The target is the head decoration protein from Desulfosarcina.

Target sequence: MEVQDTEVVSQLIAGETHEMKPVTIASGAGELARGTVLGLVTASNQYNQHNPAGSDGTETARAILVGDVDATSEDVSALAYVLGKFRTSDLIWPGGITDTQKEAALLDLQDRGILVDTDWS

Starting antibody Fv, with heavy (HC) and light (LC) chains each numbered sequentially: VH: EVKLLESGPGLVQPSQTLSLTCTVSGFSVSTRSVSWVRQPPGKGLEWIAAIWGKGVKRYNSALKSRLSINRDTSKSQVFLKMNSLQTEDTAIYFCTRLIGSTKKQYWGPGTMVTVSS VL: DIQMTQSPPSLSASLGDKVTITCQASQDVYELLAWYQQKPGKAPRQLIRYVSNLDLGTPSRFSGSGSGRDFSFSISNVASEDIASYYCLQWFDLYTFGAGTKLEIK

This is the structural model for those sequences.
Amino acid sequence: MEVQDTEVVSQLIAGETHEMKPVTIASGAGELARGTVLGLVTASNQYNQHNPAGSDGTETARAILVGDVDATSEDVSALAYVLGKFRTSDLIWPGGITDTQKEAALLDLQDRGILVDTDWS
Amino acid sequence: EVKLLESGPGLVQPSQTLSLTCTVSGFSVSTRSVSWVRQPPGKGLEWIAAIWGKGVKRYNSALKSRLSINRDTSKSQVFLKMNSLQTEDTAIYFCTRLIGSTKKQYWGPGTMVTVSS
Amino acid sequence: DIQMTQSPPSLSASLGDKVTITCQASQDVYELLAWYQQKPGKAPRQLIRYVSNLDLGTPSRFSGSGSGRDFSFSISNVASEDIASYYCLQWFDLYTFGAGTKLEIK
């Protein structure tokens, strides 16, 4: 995707392309599976599971984990989606998240270009 | 020390349902994933299912219609059920902690399942 | 699901040889690729993660390389303890092993 070359780049990635970046998952995050909603710890620039009740920066949803990681005892290098379209049912949320908190996180993700489909029966 | 141990029926007949148990120690299945991998005699490895600590379940797409993975966290056990067995399901079945990001992997010794009339 | 095409299915090598095994993914799996060793009658063991990162206890004569869809695994200075089957594994989306490569020493 090349912003300075052409404004038409968004058509080339209209739901068929995801943008990823390398991230560090913070030690103590535990085992996280693909699809986990991530927040950024602003003090360290490391990622952890989104925590809607937090105050360290992870209260804002920012990315989606690409591959499974186990960050229980050490920092782990990983990939995260920072742009793309995803199914709501494929995202993994923190335990105890309310519908209101989830809606806020989805808007945060949307503001960053991470679009999520709604599940209709 | 992390350990995984499979147990199963050994011999089953076609069309029956396979039930396998993975008993774990050294970690909690409420916080850690377990995968099942099988290996037919003389053939390669095939990942078949996994369950994560939050209860997320994933299946090999070709087998999904016949598979069910569940757990009992109080007994430290993970269960695999496979319906409509055929002779091609004959394999060694392993339970494992299969995460490519980690420096250390853990596998059970495997249990042989023979599907034969 | 992502398919992994591994070749060759078998290799015969002399002690001290260099051997190379390849895997091709049906789509980009980025760096989420590992290599496993399985000795006869044993459970598999991960040797390499993230394409090229040797796990603890993996001898330096093992190496991995590649990107995108195309990956290679090499053993330099093949030793008798290297008799095993070798598998690639993608873990980008679900888990897919290659069909395996059996290494024998002639």

All structures and outcomes here come from prediction rather than measurement.

The first variant, HC S101R, is a far poorer predicted binder than the starting design. In CDR-H3, Ser101 rests against target Val69 and hydrogen-bonds to the backbone of Asp70. With arginine, no reliable binding pose emerges, perhaps because so long a side chain cannot fit this close to the target.

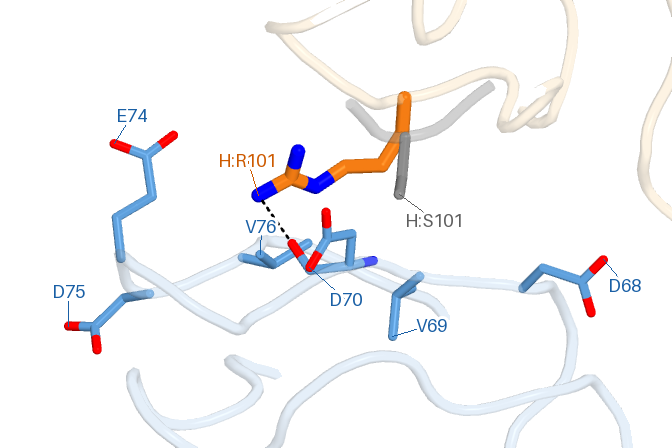
HC S101R near target Val69 and Asp70, with the old side chain in gray, the new one in orange and target residues in blue. Throughout, dashed lines are the polar contacts of just the one model drawn; some don't hold up in repeat predictions, and the text doesn't count them.

HC K54N, in CDR-H2, is expected to enhance affinity. Lys54 only grazes target Gln49, and the shorter, neutral asparagine only grazes Ile92, so the contacts do not explain the gain. This variant becomes the incumbent, the best design so far and the base for further mutations.

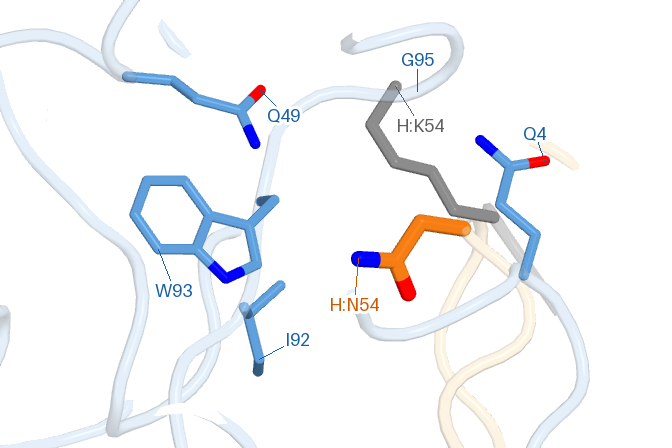
HC K54N with target Gln49 and Ile92.

LC L94K is predicted to diminish binding and is dropped. Neither side chain makes lasting contact with the target, leaving the cause unclear, though an indirect effect on CDR-L3 is possible.

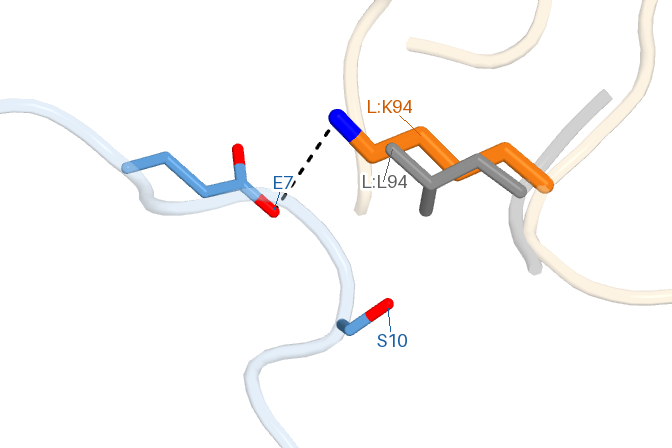
LC L94K with target Glu7 and Ser10.

Combining HC S33E, HC R97E and LC W91L is expected to reduce affinity sharply, and the pose becomes uncertain. In the incumbent, HC Ser33 hydrogen-bonds to target Glu31, HC Arg97 forms salt bridges with Glu31 and Asp70, and LC Trp91 brushes Gly67 and Asp68. Placing glutamates against this acidic patch probably turns attraction into repulsion, although no single mutation can be blamed.

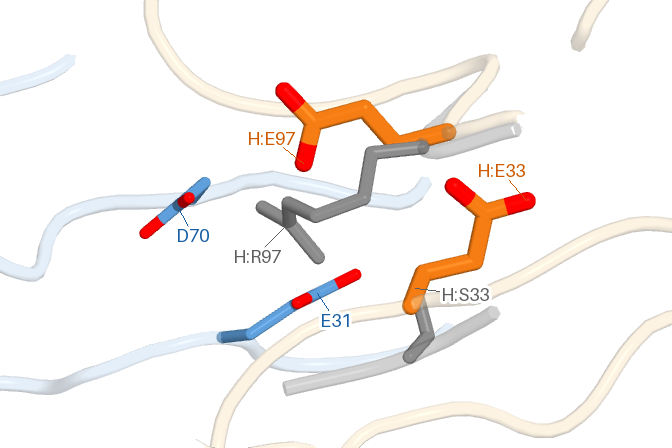
HC S33E and R97E laid onto the earlier design's pose, beside target Glu31 and Asp70.

HC V56W, R58W and I99Y together give a much poorer predicted binder, with no dependable pose. Val56 packs against target Ile92, Arg58 lightly touches Arg34 and Ile92, and Ile99 nestles against Glu31, Asp68 and Val69. Large aromatic rings may crowd surfaces that the original side chains already reach.

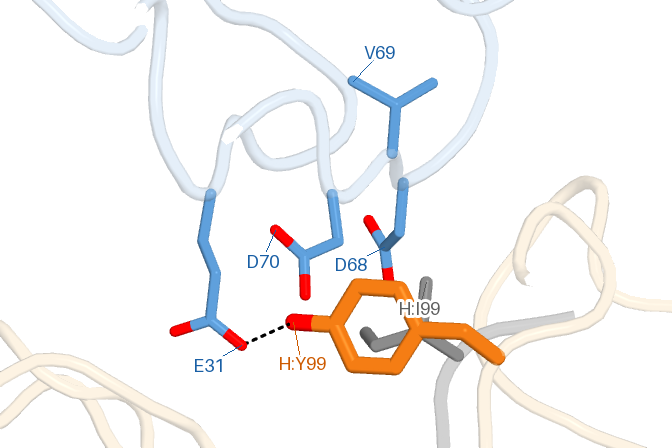
HC I99Y among target Glu31, Asp68, Val69 and Asp70.

The variant with HC R32Y, HC S33D and LC Y30D is predicted to diminish binding greatly, and it cannot be placed with confidence. It removes the charge that pairs HC Arg32 with target Asp70 and sets an acid where HC Ser33 bonds to Glu31. It also replaces LC Tyr30, which lies on hydrophobic target Met20 and Leu79, with a small charged residue. Any of these could contribute.

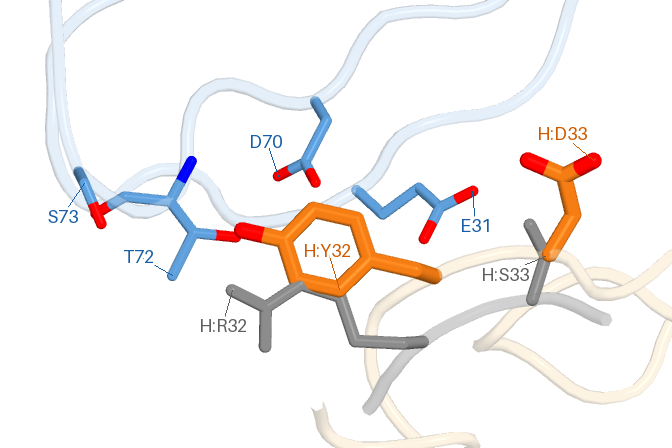
HC R32Y and S33D laid onto the earlier design's pose, near target Glu31, Asp70 and Thr72.

With HC T102K, affinity is expected to fall. Thr102 packs against target Asp70, whereas lysine reaches to Glu74 without forming a salt bridge, and neighboring HC Ser101 loses its packing on Val69. Extra positive charge near an acid apparently does not make up for a disturbed loop fit.

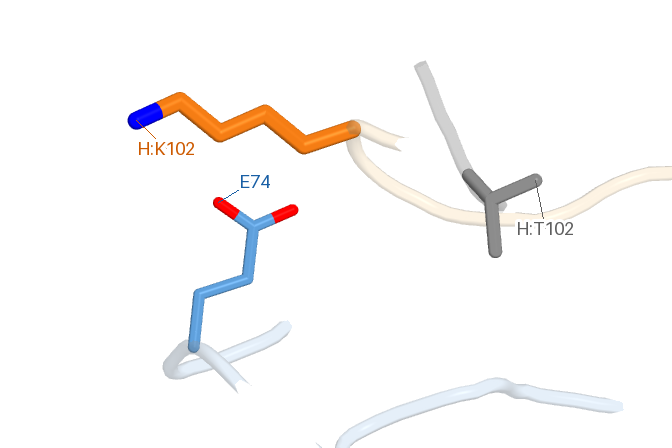
HC T102K near target Glu74, with the old binder laid onto the new pose.

HC Y59R, HC K103G and LC L32I jointly make a poorer predicted binder. HC position 59 stays clear of the target, and glycine removes the light touch of HC Lys103 on target Glu74. LC Ile32 packs on Leu79, where leucine skimmed Val66 and Gly67. Contact with target Asp68 is gained by LC Trp91 but lost by HC Ile99. Glycine may loosen CDR-H3, but the effects cannot be separated.

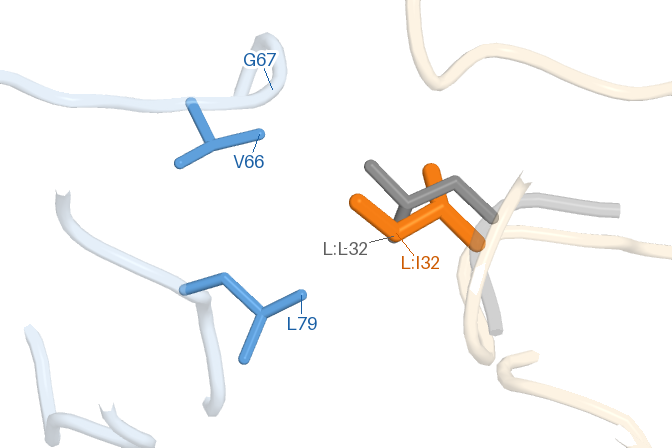
LC L32I with target Val66, Gly67 and Leu79.

A large reduction in affinity is expected from HC K57G, LC Y30S and LC F92N, which leave no trustworthy pose. HC Lys57 has no stable target contact, but LC Tyr30 and Phe92 cover the target's hydrophobic Met20, Val66 and Leu79 between them. Small polar replacements plausibly leave that patch uncovered.

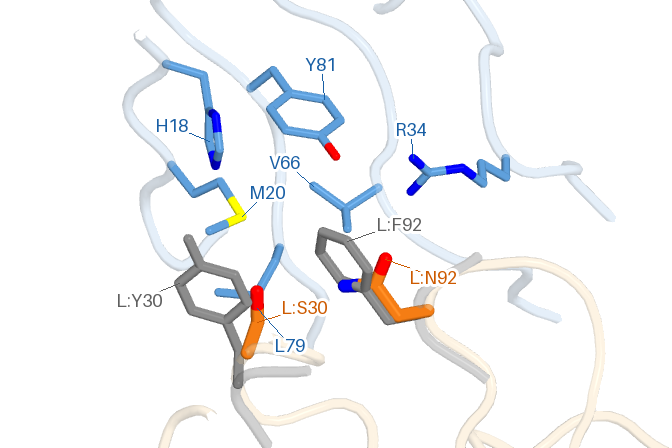
LC F92N and Y30S around target Met20, Arg34, Val66 and Leu79.

HC R32K, in CDR-H1, is predicted to boost binding and joins K54N in the new incumbent. Lysine keeps arginine's salt bridge to target Asp70 and hydrogen bond to Thr72 while giving up packing on Glu31. Its slimmer tip may fit more easily, though no new contact accounts for the gain.

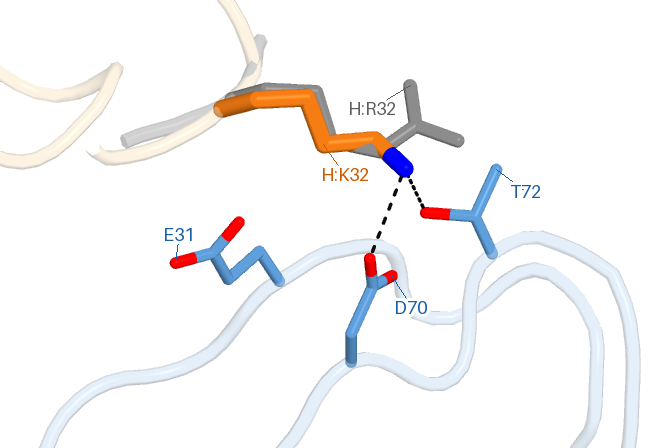
HC R32K facing target Glu31, Asp70 and Thr72.

HC S101N leaves predicted binding about the same, so the incumbent stays. Asparagine preserves the contact with target Val69 and the hydrogen bond to the Asp70 backbone, and adds packing on Val76. The position seems to accept a modest polar side chain, unlike the long, charged arginine.

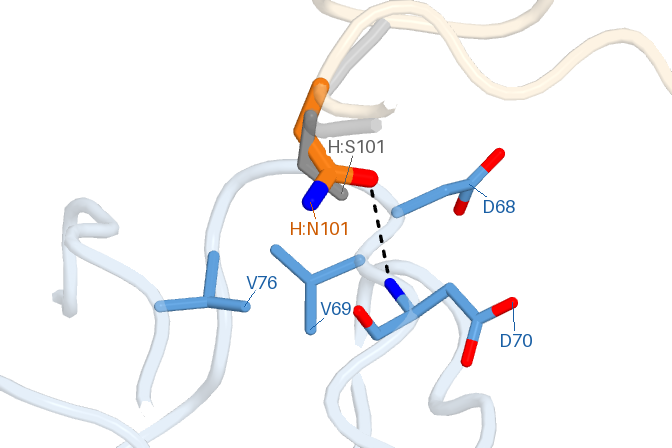
HC S101N with target Val69, Asp70 and Val76.

LC F92V is likewise expected to leave affinity essentially unchanged and is not kept. Valine loses the ring's packing on target Met20 and Val66 but retains the backbone hydrogen bond to Arg34. The ring therefore appears dispensable, at least while LC Tyr30 remains.

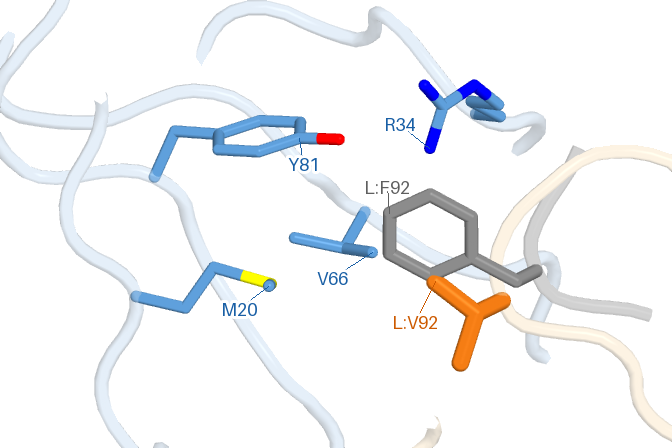
LC F92V near target Met20, Arg34 and Val66.

Together, HC R58S, LC D93N and LC Y95Q yield a far poorer predicted binder whose pose is unresolved. In the incumbent, HC Arg58 hydrogen-bonds to the backbone of target Arg34, LC Asp93 forms a salt bridge with that arginine, and LC Tyr95 hydrogen-bonds to Asp68. The replacements are polar too, but probably lack the reach or charge to sustain this network.

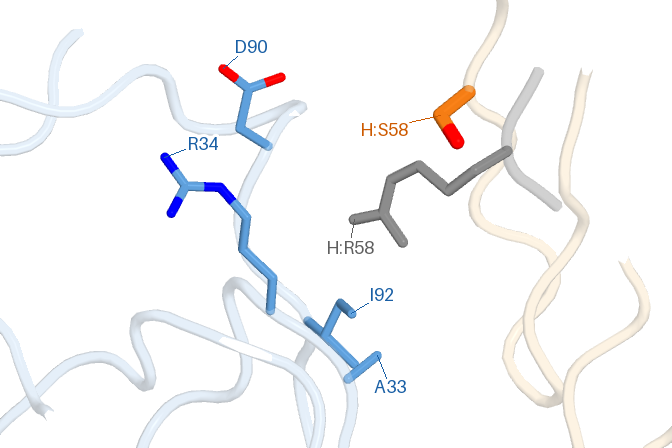
HC R58S near target Ala33, Arg34 and Ile92.

HC S33N is expected to reduce affinity and is discarded. Its backbone still bonds to target Glu31, but the side-chain hydrogen bond disappears, as does the packing of HC Trp52 on Glu31. A small hydroxyl seems to suit this carboxylate better than a longer amide.

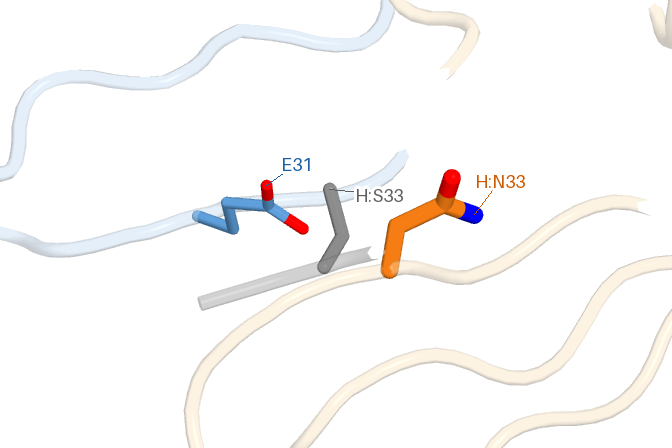
HC S33N beside target Glu31.

HC S33T, HC W52F and LC E31F produce a better predicted binder, and all three pass into the incumbent. HC Thr33 retains a hydroxyl and serine's bonds to target Glu31, while HC Phe52 keeps the packing on Ala33 and Asp68 but no longer meets Glu31. LC Phe31 spreads over target Pro22, Ala78 and Leu79, where glutamate touched only Leu79.

Elsewhere, LC Phe92 reaches target Leu79, LC Trp91 bonds to the Asp68 backbone and HC Lys103 packs on Glu74, while HC Lys32 loses its Asp70 salt bridge and its packing on Asp70 and Thr72. Broader hydrophobic coverage is an appealing explanation, but no variant isolates it.

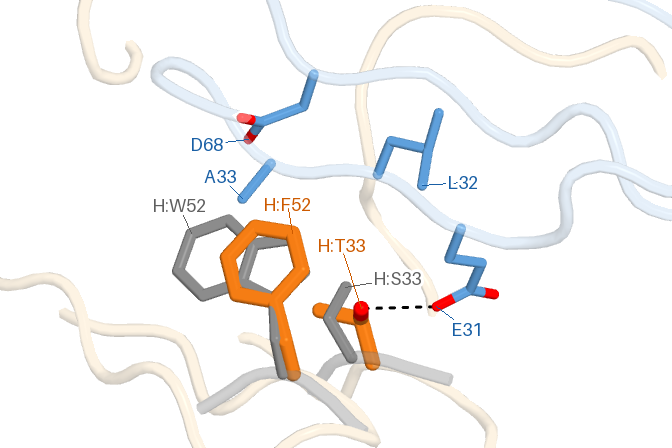
HC W52F and S33T with target Glu31, Ala33 and Asp68.

HC S101N, HC K104R and LC N53I make no appreciable difference to predicted binding and are not adopted. HC Asn101 bonds to the backbone of target Asp70, where serine now has no lasting contact; the other mutated sites stay off the target. HC Lys32 gains a salt bridge to Glu31 and HC Ile99 packs on Asp68, but HC Arg97 loses its bridge to Asp70, so the changes may cancel.

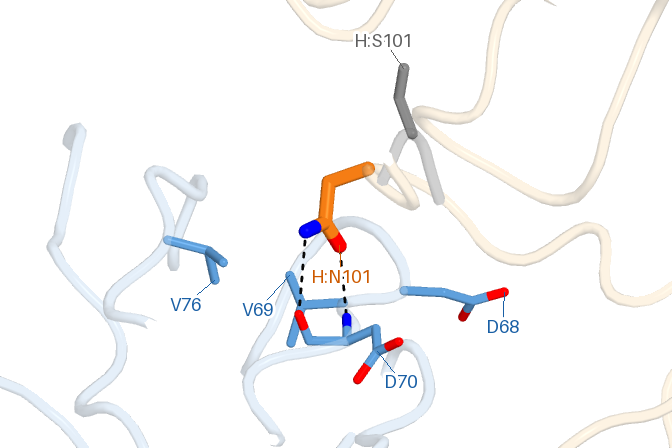
HC S101N alongside target Asp68, Val69, Asp70 and Val76.

The best design overall carries HC R32K, S33T, W52F and K54N with LC E31F. It has a confidently modelled interface and is a far better predicted binder than the start.

Final sequence: VH: EVKLLESGPGLVQPSQTLSLTCTVSGFSVSTKTVSWVRQPPGKGLEWIAAIFGNGVKRYNSALKSRLSINRDTSKSQVFLKMNSLQTEDTAIYFCTRLIGSTKKQYWGPGTMVTVSS VL: DIQMTQSPPSLSASLGDKVTITCQASQDVYFLLAWYQQKPGKAPRQLIRYVSNLDLGTPSRFSGSGSGRDFSFSISNVASEDIASYYCLQWFDLYTFGAGTKLEIK

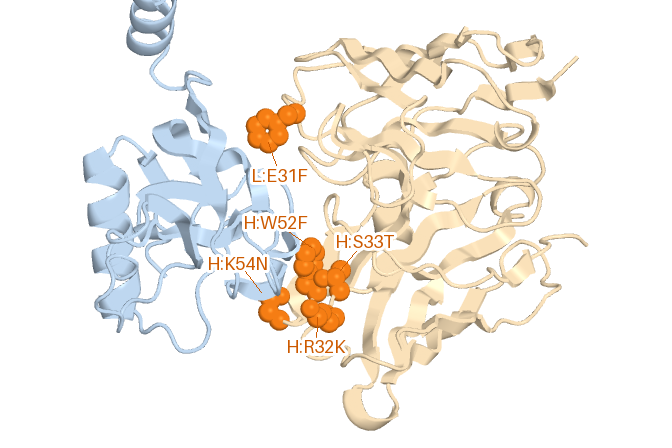
The final complex, with the target pale blue, the binder pale orange and side chains that differ from the start as orange spheres.

Against the target's acidic Glu31, Asp70 and Glu74, the predictions favor lysine at HC 32, a small hydroxyl at HC 33, and retention of HC Arg97 and Lys103, with a modest polar residue at HC 101 and threonine at HC 102. Over the target's hydrophobic Met20, Pro22, Ala78 and Leu79, they favor aromatics at LC 30 and 31, while LC 92 tolerates valine. Between these regions, the preferred designs keep HC Arg58 and LC Asp93 on target Arg34, LC Trp91 and Tyr95 on Asp68, and an aromatic at HC 52 over Ala33.

The predictions argue against arginine at HC 101, asparagine at HC 33, and lysine at HC 102 or LC 94. Less certainly, since these changes come only in combinations, they also disfavor acids facing target Glu31 and Asp70, bulky rings at HC 56, 58 and 99, and small polar or charged residues at LC 30.